# Fitting a helical minibinder to a double-psi barrel

How can a binder grip a surface where nonpolar patches lie among charged side chains and exposed backbone? Burying the patches is useful, but polar groups that lose their water need new partners. That was the problem posed by the RlpA-like protein double-psi beta-barrel domain-containing protein from Allacma fusca. All structures and binding changes described here came from computation, with no experiment behind them.

Target sequence: MAGYQTLLVLSLCFMAGSQAAKCVYYGSPSETGEQTATGESFNPMGMTTAALPYLPFGTMLQVTNQRTGGSIVVRVNDRFGAPPSEDTLDLTYGAFGALANHDDGVFPCTYTIMN

Starting binder, 70 residues: NELLDYLEELVDESDEDDYEEIMDIFYEEYSVMFDELINSPNINKERVKEFRRLMKIMRRFLKKYRRRAQ

Predicted structure:
């Protein structure tokens, strides 16, 4: 009896930490000098992402490519306009390139909120 | 791309009353293009460029109405 409850709780904790998402990207190595929604200078090669407002600025995300299992950490520092019901991360050019070929354009991902 | 040229003009000529309609158009096109790319058996660099152009147009539209969207 107690063993079942313990396994269920641990399973829910792990599952609750992971969210399926669509990973896309913006920017290019030559796109500099613009500001993100936080007002910081856009770094197309930085480990940051645009996200919808339910992910506050400064949130650290561990992002995993579902096709490869590759993983990186990004910081939310920008906004973009996917539908509110869509879990989309608009990665920088560099962050996307760390997980996939840019020619793929998109990939299925998951993320967990760190902290 | 005639659709993307149209969307750019729509954004440029838009006012606040158009916000919901234009966002619905972006959401539909985003979903279609994303599904096309993720399910494609072959890399299509031109479709990737078109998708990225759609996303740029959408970002420009949202910047235009950012304060209203809050």
């Amino acid at each position: 009896m107690a063993g079942y409850q313990t396994l269920l709780v641990l399973s829910l904790c792990f599952m609750a930490g992971s969210q399926a998402a669509k990973c896309v990207y913006y920017g290019s190595p030559s796109e500099t000098g613009e500001q993100t929604a936080t007002g910081e200078s856009f770094n197309p090669m930085g480990m940051t992402t645009a996200a919808l407002p339910y992910l506050p600025f400064g949130t650290m995300l561990q992002v995993t490519n579902q096709r490869t299992g590759g993983s990186i950490v990004v910081r939310v520092n920008d906004r973009f306009g996917a539908p509110p019901s869509e879990d989309t991360l608009d990665l920088t050019y560099g962050a996307f390139g760390a997980l996939a070929n840019h020619d793929d354009g998109v990939f299925p991902c998951t993320y967990t909120i760190m902290n | 791309n005639e659709l993307l040229d149209y969307l750019e003009e729509l954004v440029d000529e838009s006012d606040e009353d158009d916000y919901e309609e234009i966002m619905d158009i972006f959401y539909e096109e985003y979903s279609v293009m994303f599904d096309e790319l993720i399910n494609s058996p072959n890399i299509n660099k031109e479709r990737v460029k078109e998708f990225r152009r759609l996303m740029k147009i959408m970002r420009r539209f949202l910047k235009k109405y950012r304060r209203r969207a809050q």

The binder met the target mainly through its second and third helices. Each candidate carried swaps in the parent, the best binder up to that point, and was compared with it.

## 1. I43M/M55S

With I43M/M55S, predicted affinity decreased sharply. Binder loop residue 43 moved from the target's D103 to D104, while serine at 55 lost methionine's packing on target F80. The binder's Y30 and I38 also lost hydrogen bonds. Shortening a nonpolar side chain may have loosened the fit, and the parent stayed.

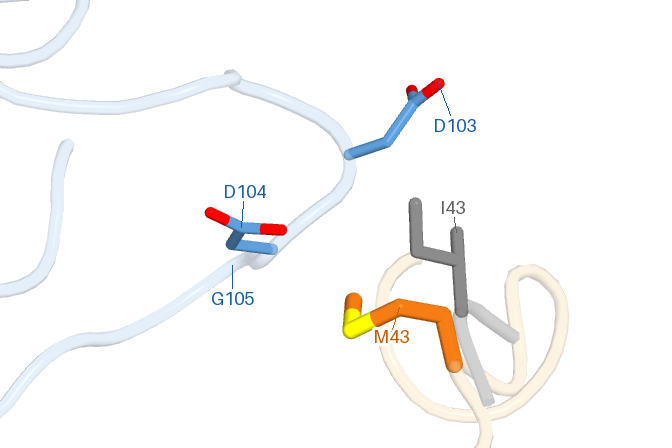
I43M near target D103, D104 and G105, with the old side chain gray, the new one orange and target residues blue. These views use one predicted model apiece and draw its polar contacts as dashes; the discussion ignores those that don't recur across predictions.

## 2. Y30H/K56M

Y30H/K56M scored far below the parent. The binder's Y30, on helix 2, had packed on target A82, P83 and T88 and hydrogen-bonded to T88, while its K56 had paired with target E31. Histidine offered a smaller, more polar ring, and methionine no charge. No reliable pose emerged to show which mattered.

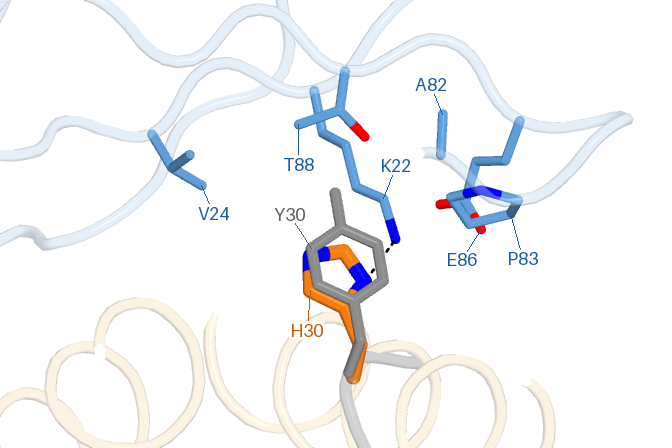
Y30H with target A82, P83 and T88.

## 3. Y30D/K63E

The Y30D/K63E candidate came out far behind in the prediction. Aspartate put a charge where a ring had covered the target's A82 and P83, and glutamate replaced a lysine that grazed target E34. Both burying a charge and bringing acids together can be costly, but the placement was too uncertain to test either idea.

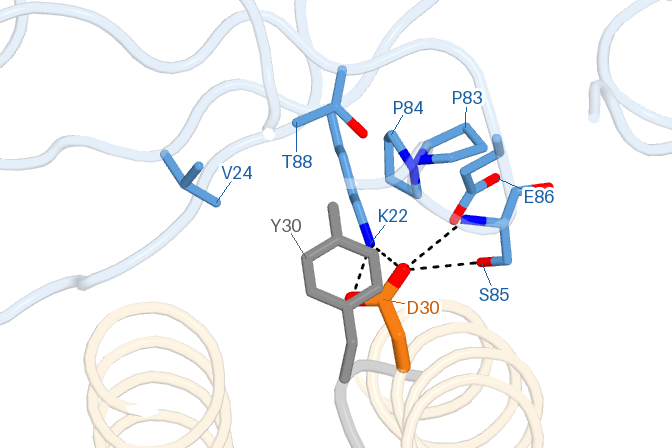
Y30D with target P83, E86 and T88.

## 4. R59E/L62K

R59E/L62K was predicted to be very harmful. From helix 3, the binder's R59 had packed on target Y26, formed salt bridges with D78 and D90, and hydrogen-bonded to the R79 backbone. Glutamate lost all of this, plausibly repelled by the acids. Lysine at 62 gained a hydrogen bond to the target's G81 backbone but gave up leucine's contact with F80.

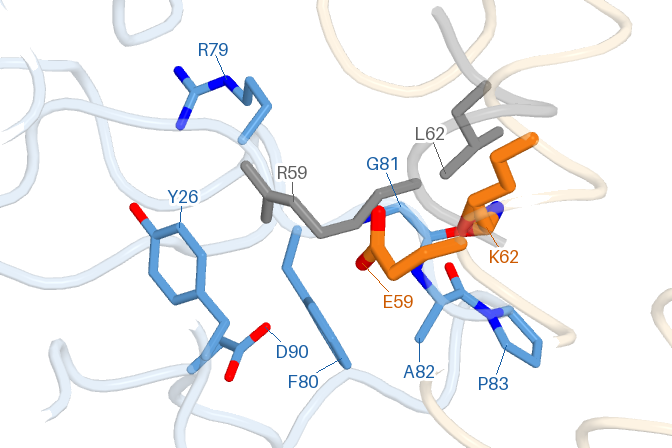
R59E and L62K with target Y26, R79, F80, G81 and D90.

## 5. L37V/L62M

Despite its conservative chemistry, L37V/L62M was much inferior by the score. Valine still packed on the target's V106, and methionine on F80 and G81. Elsewhere, the binder's I43, K45 and V48 lost packing against target D103 and G105, though the contacts did not explain why.

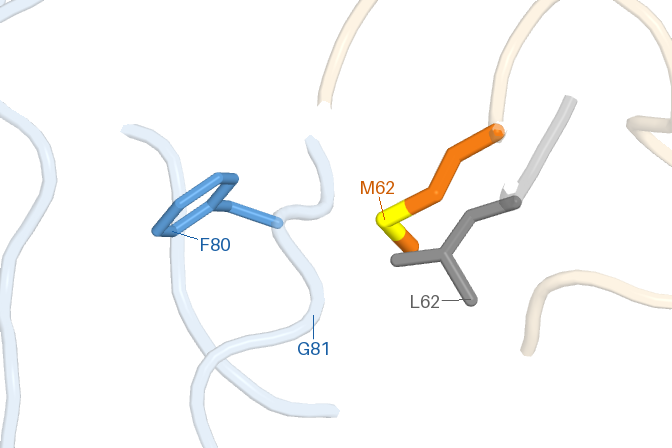
L62M with target F80 and G81.

## 6. V48R/M58S

Predicted affinity decreased steeply with V48R/M58S. The binder's V48 and M58, both on helix 3, had rested on target G105 and G81. Glycine lets a neighbor approach the backbone closely, so arginine may have been too bulky and serine too short. Without a trustworthy pose, that remained a guess.

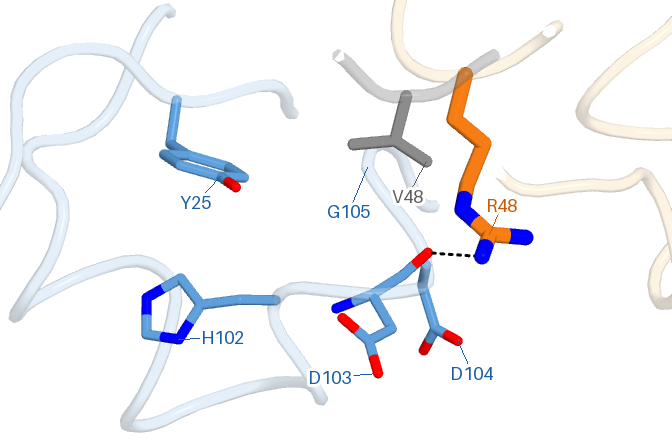
V48R with target D103, D104 and G105.

## 7. Y30F/F34L

Y30F/F34L came out ahead in the prediction and became the parent. Phenylalanine kept tyrosine's packing on the target's A82, P83 and T88 without the hydrogen bond, suggesting that the ring was the useful part. Leucine at 34 kept target K22 and V106 but released V24. The binder's S31 gained a hydrogen bond to target E86, although its D35 now lay near that same acid. The smaller side chains may have let helix 2 settle differently, but neither swap could be credited alone.

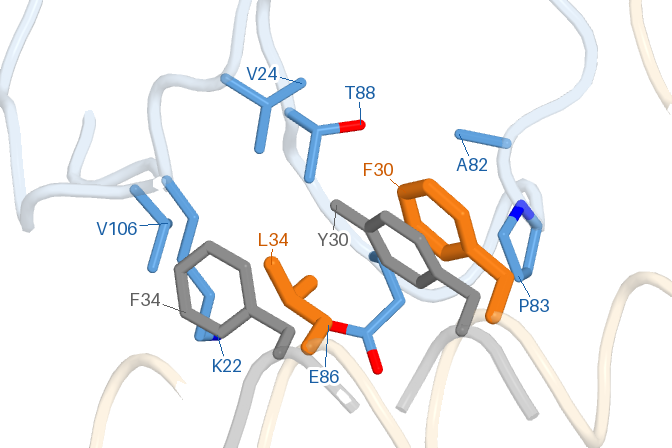
Y30F and F34L with target K22, V24, A82, P83, T88 and V106.

## 8. L37I/R59H

L37I/R59H scored well below the new parent, a large drop, and was set aside. Isoleucine packed on the target's V106, which leucine now only brushed. Histidine packed on target Y26 and F80 and hydrogen-bonded to D90, but lost arginine's salt bridges and backbone bond. A shorter, mostly neutral side chain seemed a poor match for this acidic spot.

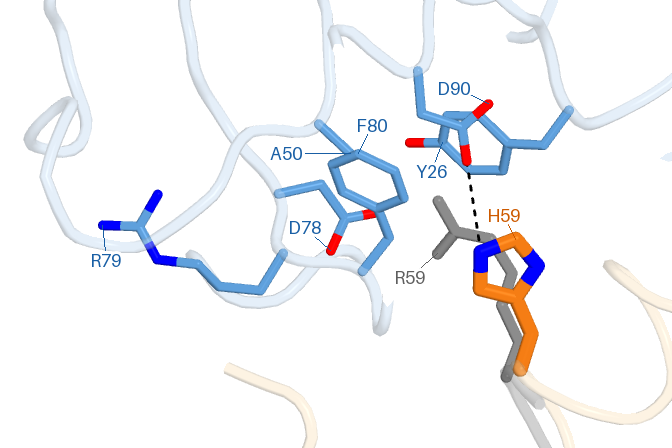
R59H with target Y26, D78, R79, F80 and D90.

## 9. L37D/K63A

The prediction put L37D/K63A far behind. Aspartate introduced a charge near the target's nonpolar V106, and alanine removed the salt bridge that binder K63 made with target E34 in this parent. Either could have hurt, and no dependable pose was found.

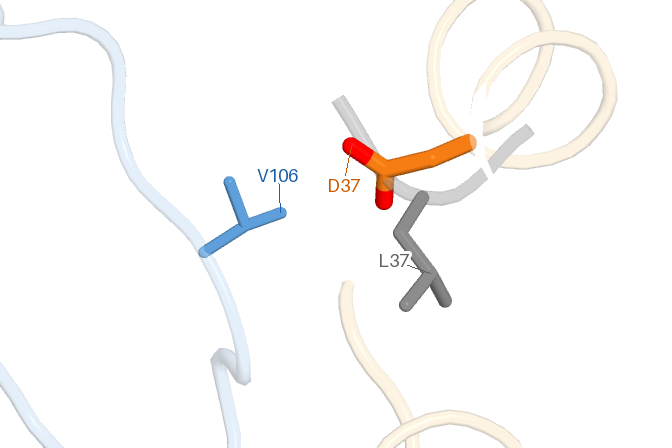
L37D near target V106, with the variant laid onto the parent's pose.

## 10. Y27H/R66P

Y27H/R66P was superior by the score, and both swaps were carried forward. On helix 2, tyrosine had lain across the target's A82, P83 and P84. Histidine kept P83 and hydrogen-bonded to the G81 backbone, while the binder's M23 gained packing on G81. Loop position 66 had no lasting target contact before or after. Pairing an exposed backbone group was an attractive explanation, though an indirect effect of proline was possible.

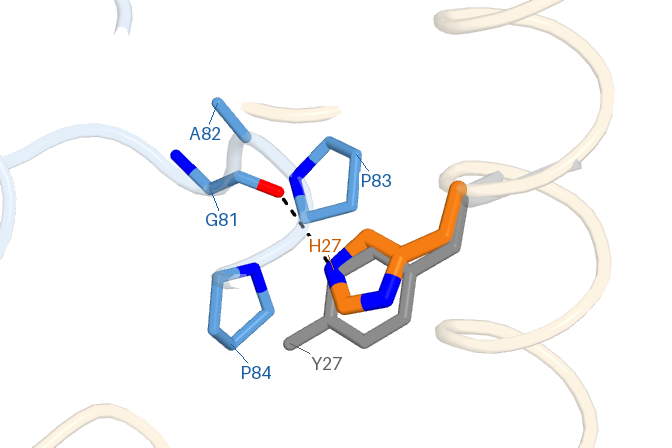
Y27H with target G81, A82, P83 and P84.

## 11. I43P/L62Q

I43P/L62Q was predicted to be harmless, scoring about level with the parent, which was retained. Proline shifted the binder's loop contact from target D103 to D104. Glutamine traded leucine's packing on target F80 for a hydrogen bond to the G81 backbone, and binder M23 lost its contact there. Gains and losses may have canceled.

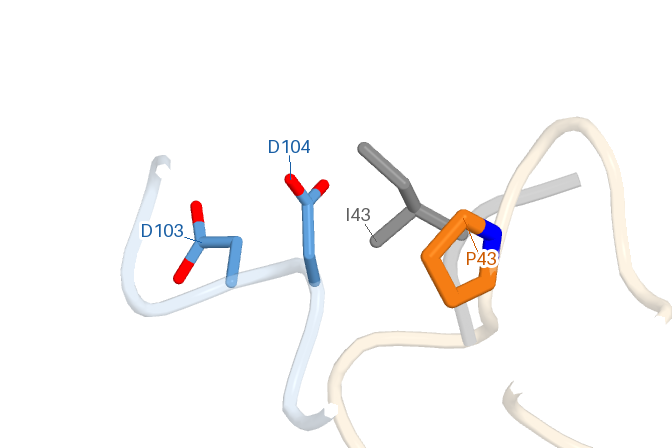
I43P with target D103 and D104.

## 12. H27F/F30Y

H27F/F30Y scored below the parent. Phenylalanine at 27 covered the target's A82, P83 and P84 but could not hydrogen-bond to G81, and binder M23 lost its packing too. Tyrosine at 30 touched target E86 instead of T88, without regaining its old hydrogen bond. The result fit a preference for H27 and F30 but did not separate them.

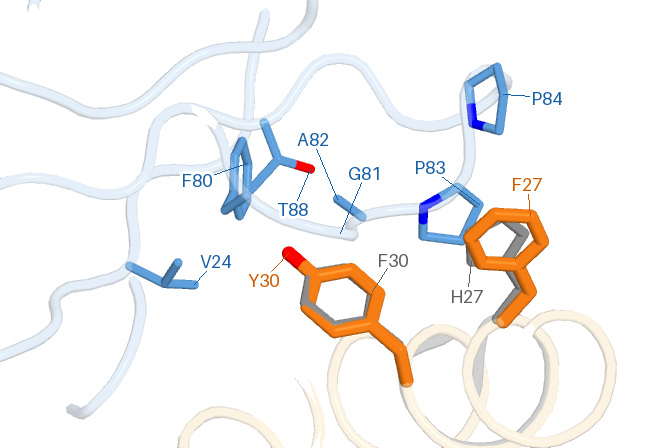
H27F and F30Y with target G81, A82, P83, P84 and T88.

## 13. L34M/R68L

Predicted affinity was essentially unchanged by L34M/R68L, so the parent stood. Methionine kept the target's K22 and V106 and reached V24 in place of E86. Binder L37 gained packing on V106, while binder F30 lost T88. Loop position 68 made no steady contact with either side chain. Position 34 seemed to accept a flexible nonpolar substitute.

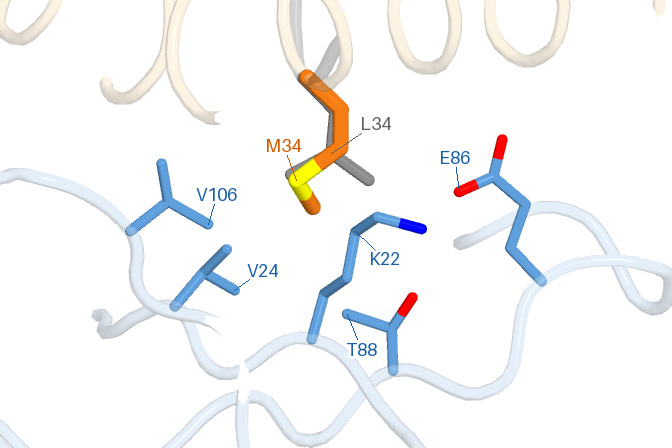
L34M with target K22, V24, E86 and V106.

## 14. S31A/F51Y

S31A/F51Y was far inferior by the score. Alanine removed the hydroxyl that had bonded to the target's E86, and tyrosine added one to a ring that had packed on target V24. This may have cost a polar partnership and buried an unpaired group, but the model gave no convincing pose.

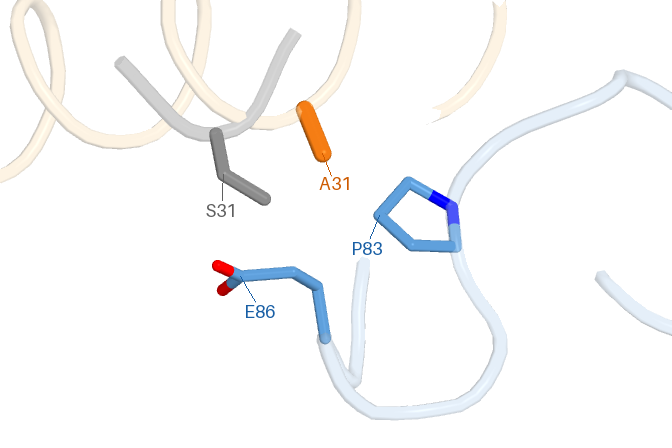
S31A near target P83 and E86, with the variant laid onto the parent's pose.

## 15. K45S/F51I

K45S/F51I was predicted to be strongly harmful. The binder's K45 had packed on target D103 and formed a salt bridge with it, and serine lacked both the reach and the charge. Isoleucine removed the ring over target V24. The binder could not be placed with confidence, leaving the cause unresolved.

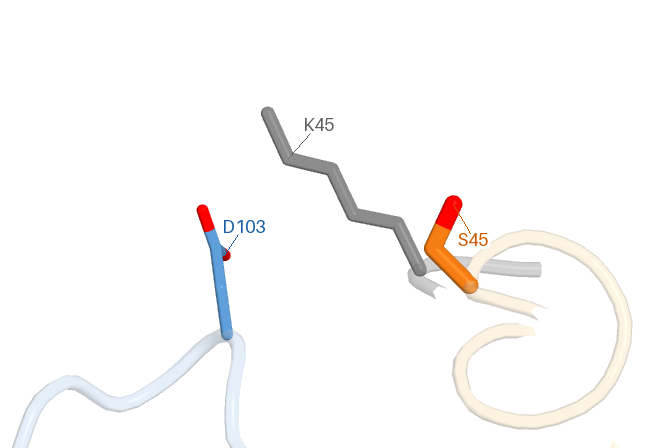
K45S with target D103.

## 16. L34I/M58S

L34I/M58S came out far behind in the prediction. The binder shifted, taking residue 34 from the target's K22, E86 and V106 to A82 and P84. Serine at 58 scarcely reached target G81, and binder F30 lost P83 and T88. New hydrogen bonds to target P83 and S85 did not compensate. Isoleucine's branching near the backbone, or the loss of methionine's bulk, may have upset the fit.

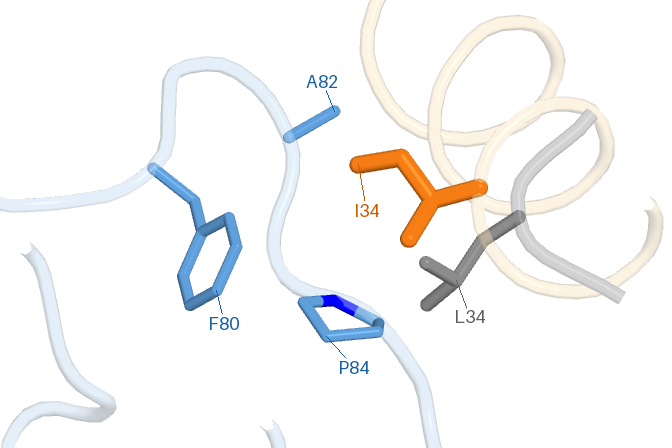
L34I with target F80, A82 and P84, with the old binder laid onto the new pose.

## What this target wants

The best design was candidate 10, carrying Y27H/Y30F/F34L/R66P. It scored far above the start, and its interface was predicted with confidence.

Final binder: NELLDYLEELVDESDEDDYEEIMDIFHEEFSVMLDELINSPNINKERVKEFRRLMKIMRRFLKKYPRRAQ

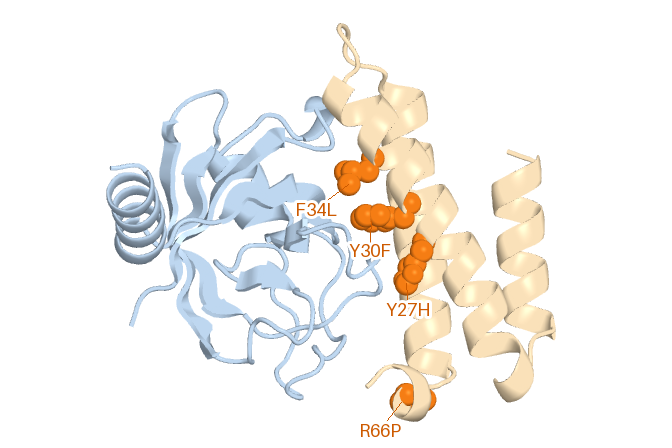
The whole final complex, with the target pale blue, the binder pale orange and side chains that differ from the start as orange spheres.

Because swaps came in pairs, individual preferences remained inferences. On helix 2, the predictions favored histidine at 27 for the target's G81 backbone, phenylalanine at 30 over A82, P83 and T88, and leucine or methionine at 34 against K22 and V106. Binder S31 supplied a hydroxyl for target E86, and binder I38 packed around target V106 to P108.

On helix 3, the predictions favored keeping R59 for the target's D78 and D90, and lysines at 45, 56 and 63 for target D103, E31 and E34. Nonpolar side chains completed the fit: binder V48 on target G105, F51 and M55 on V24, and M58 on G81. Binder positions 43 and 62 tolerated proline and glutamine together, though other pairs involving them fared poorly.

The predictions argued against removing those positive charges, putting charges at nonpolar positions 30, 37 or 48, replacing F51, or shortening M55 or M58 to serine.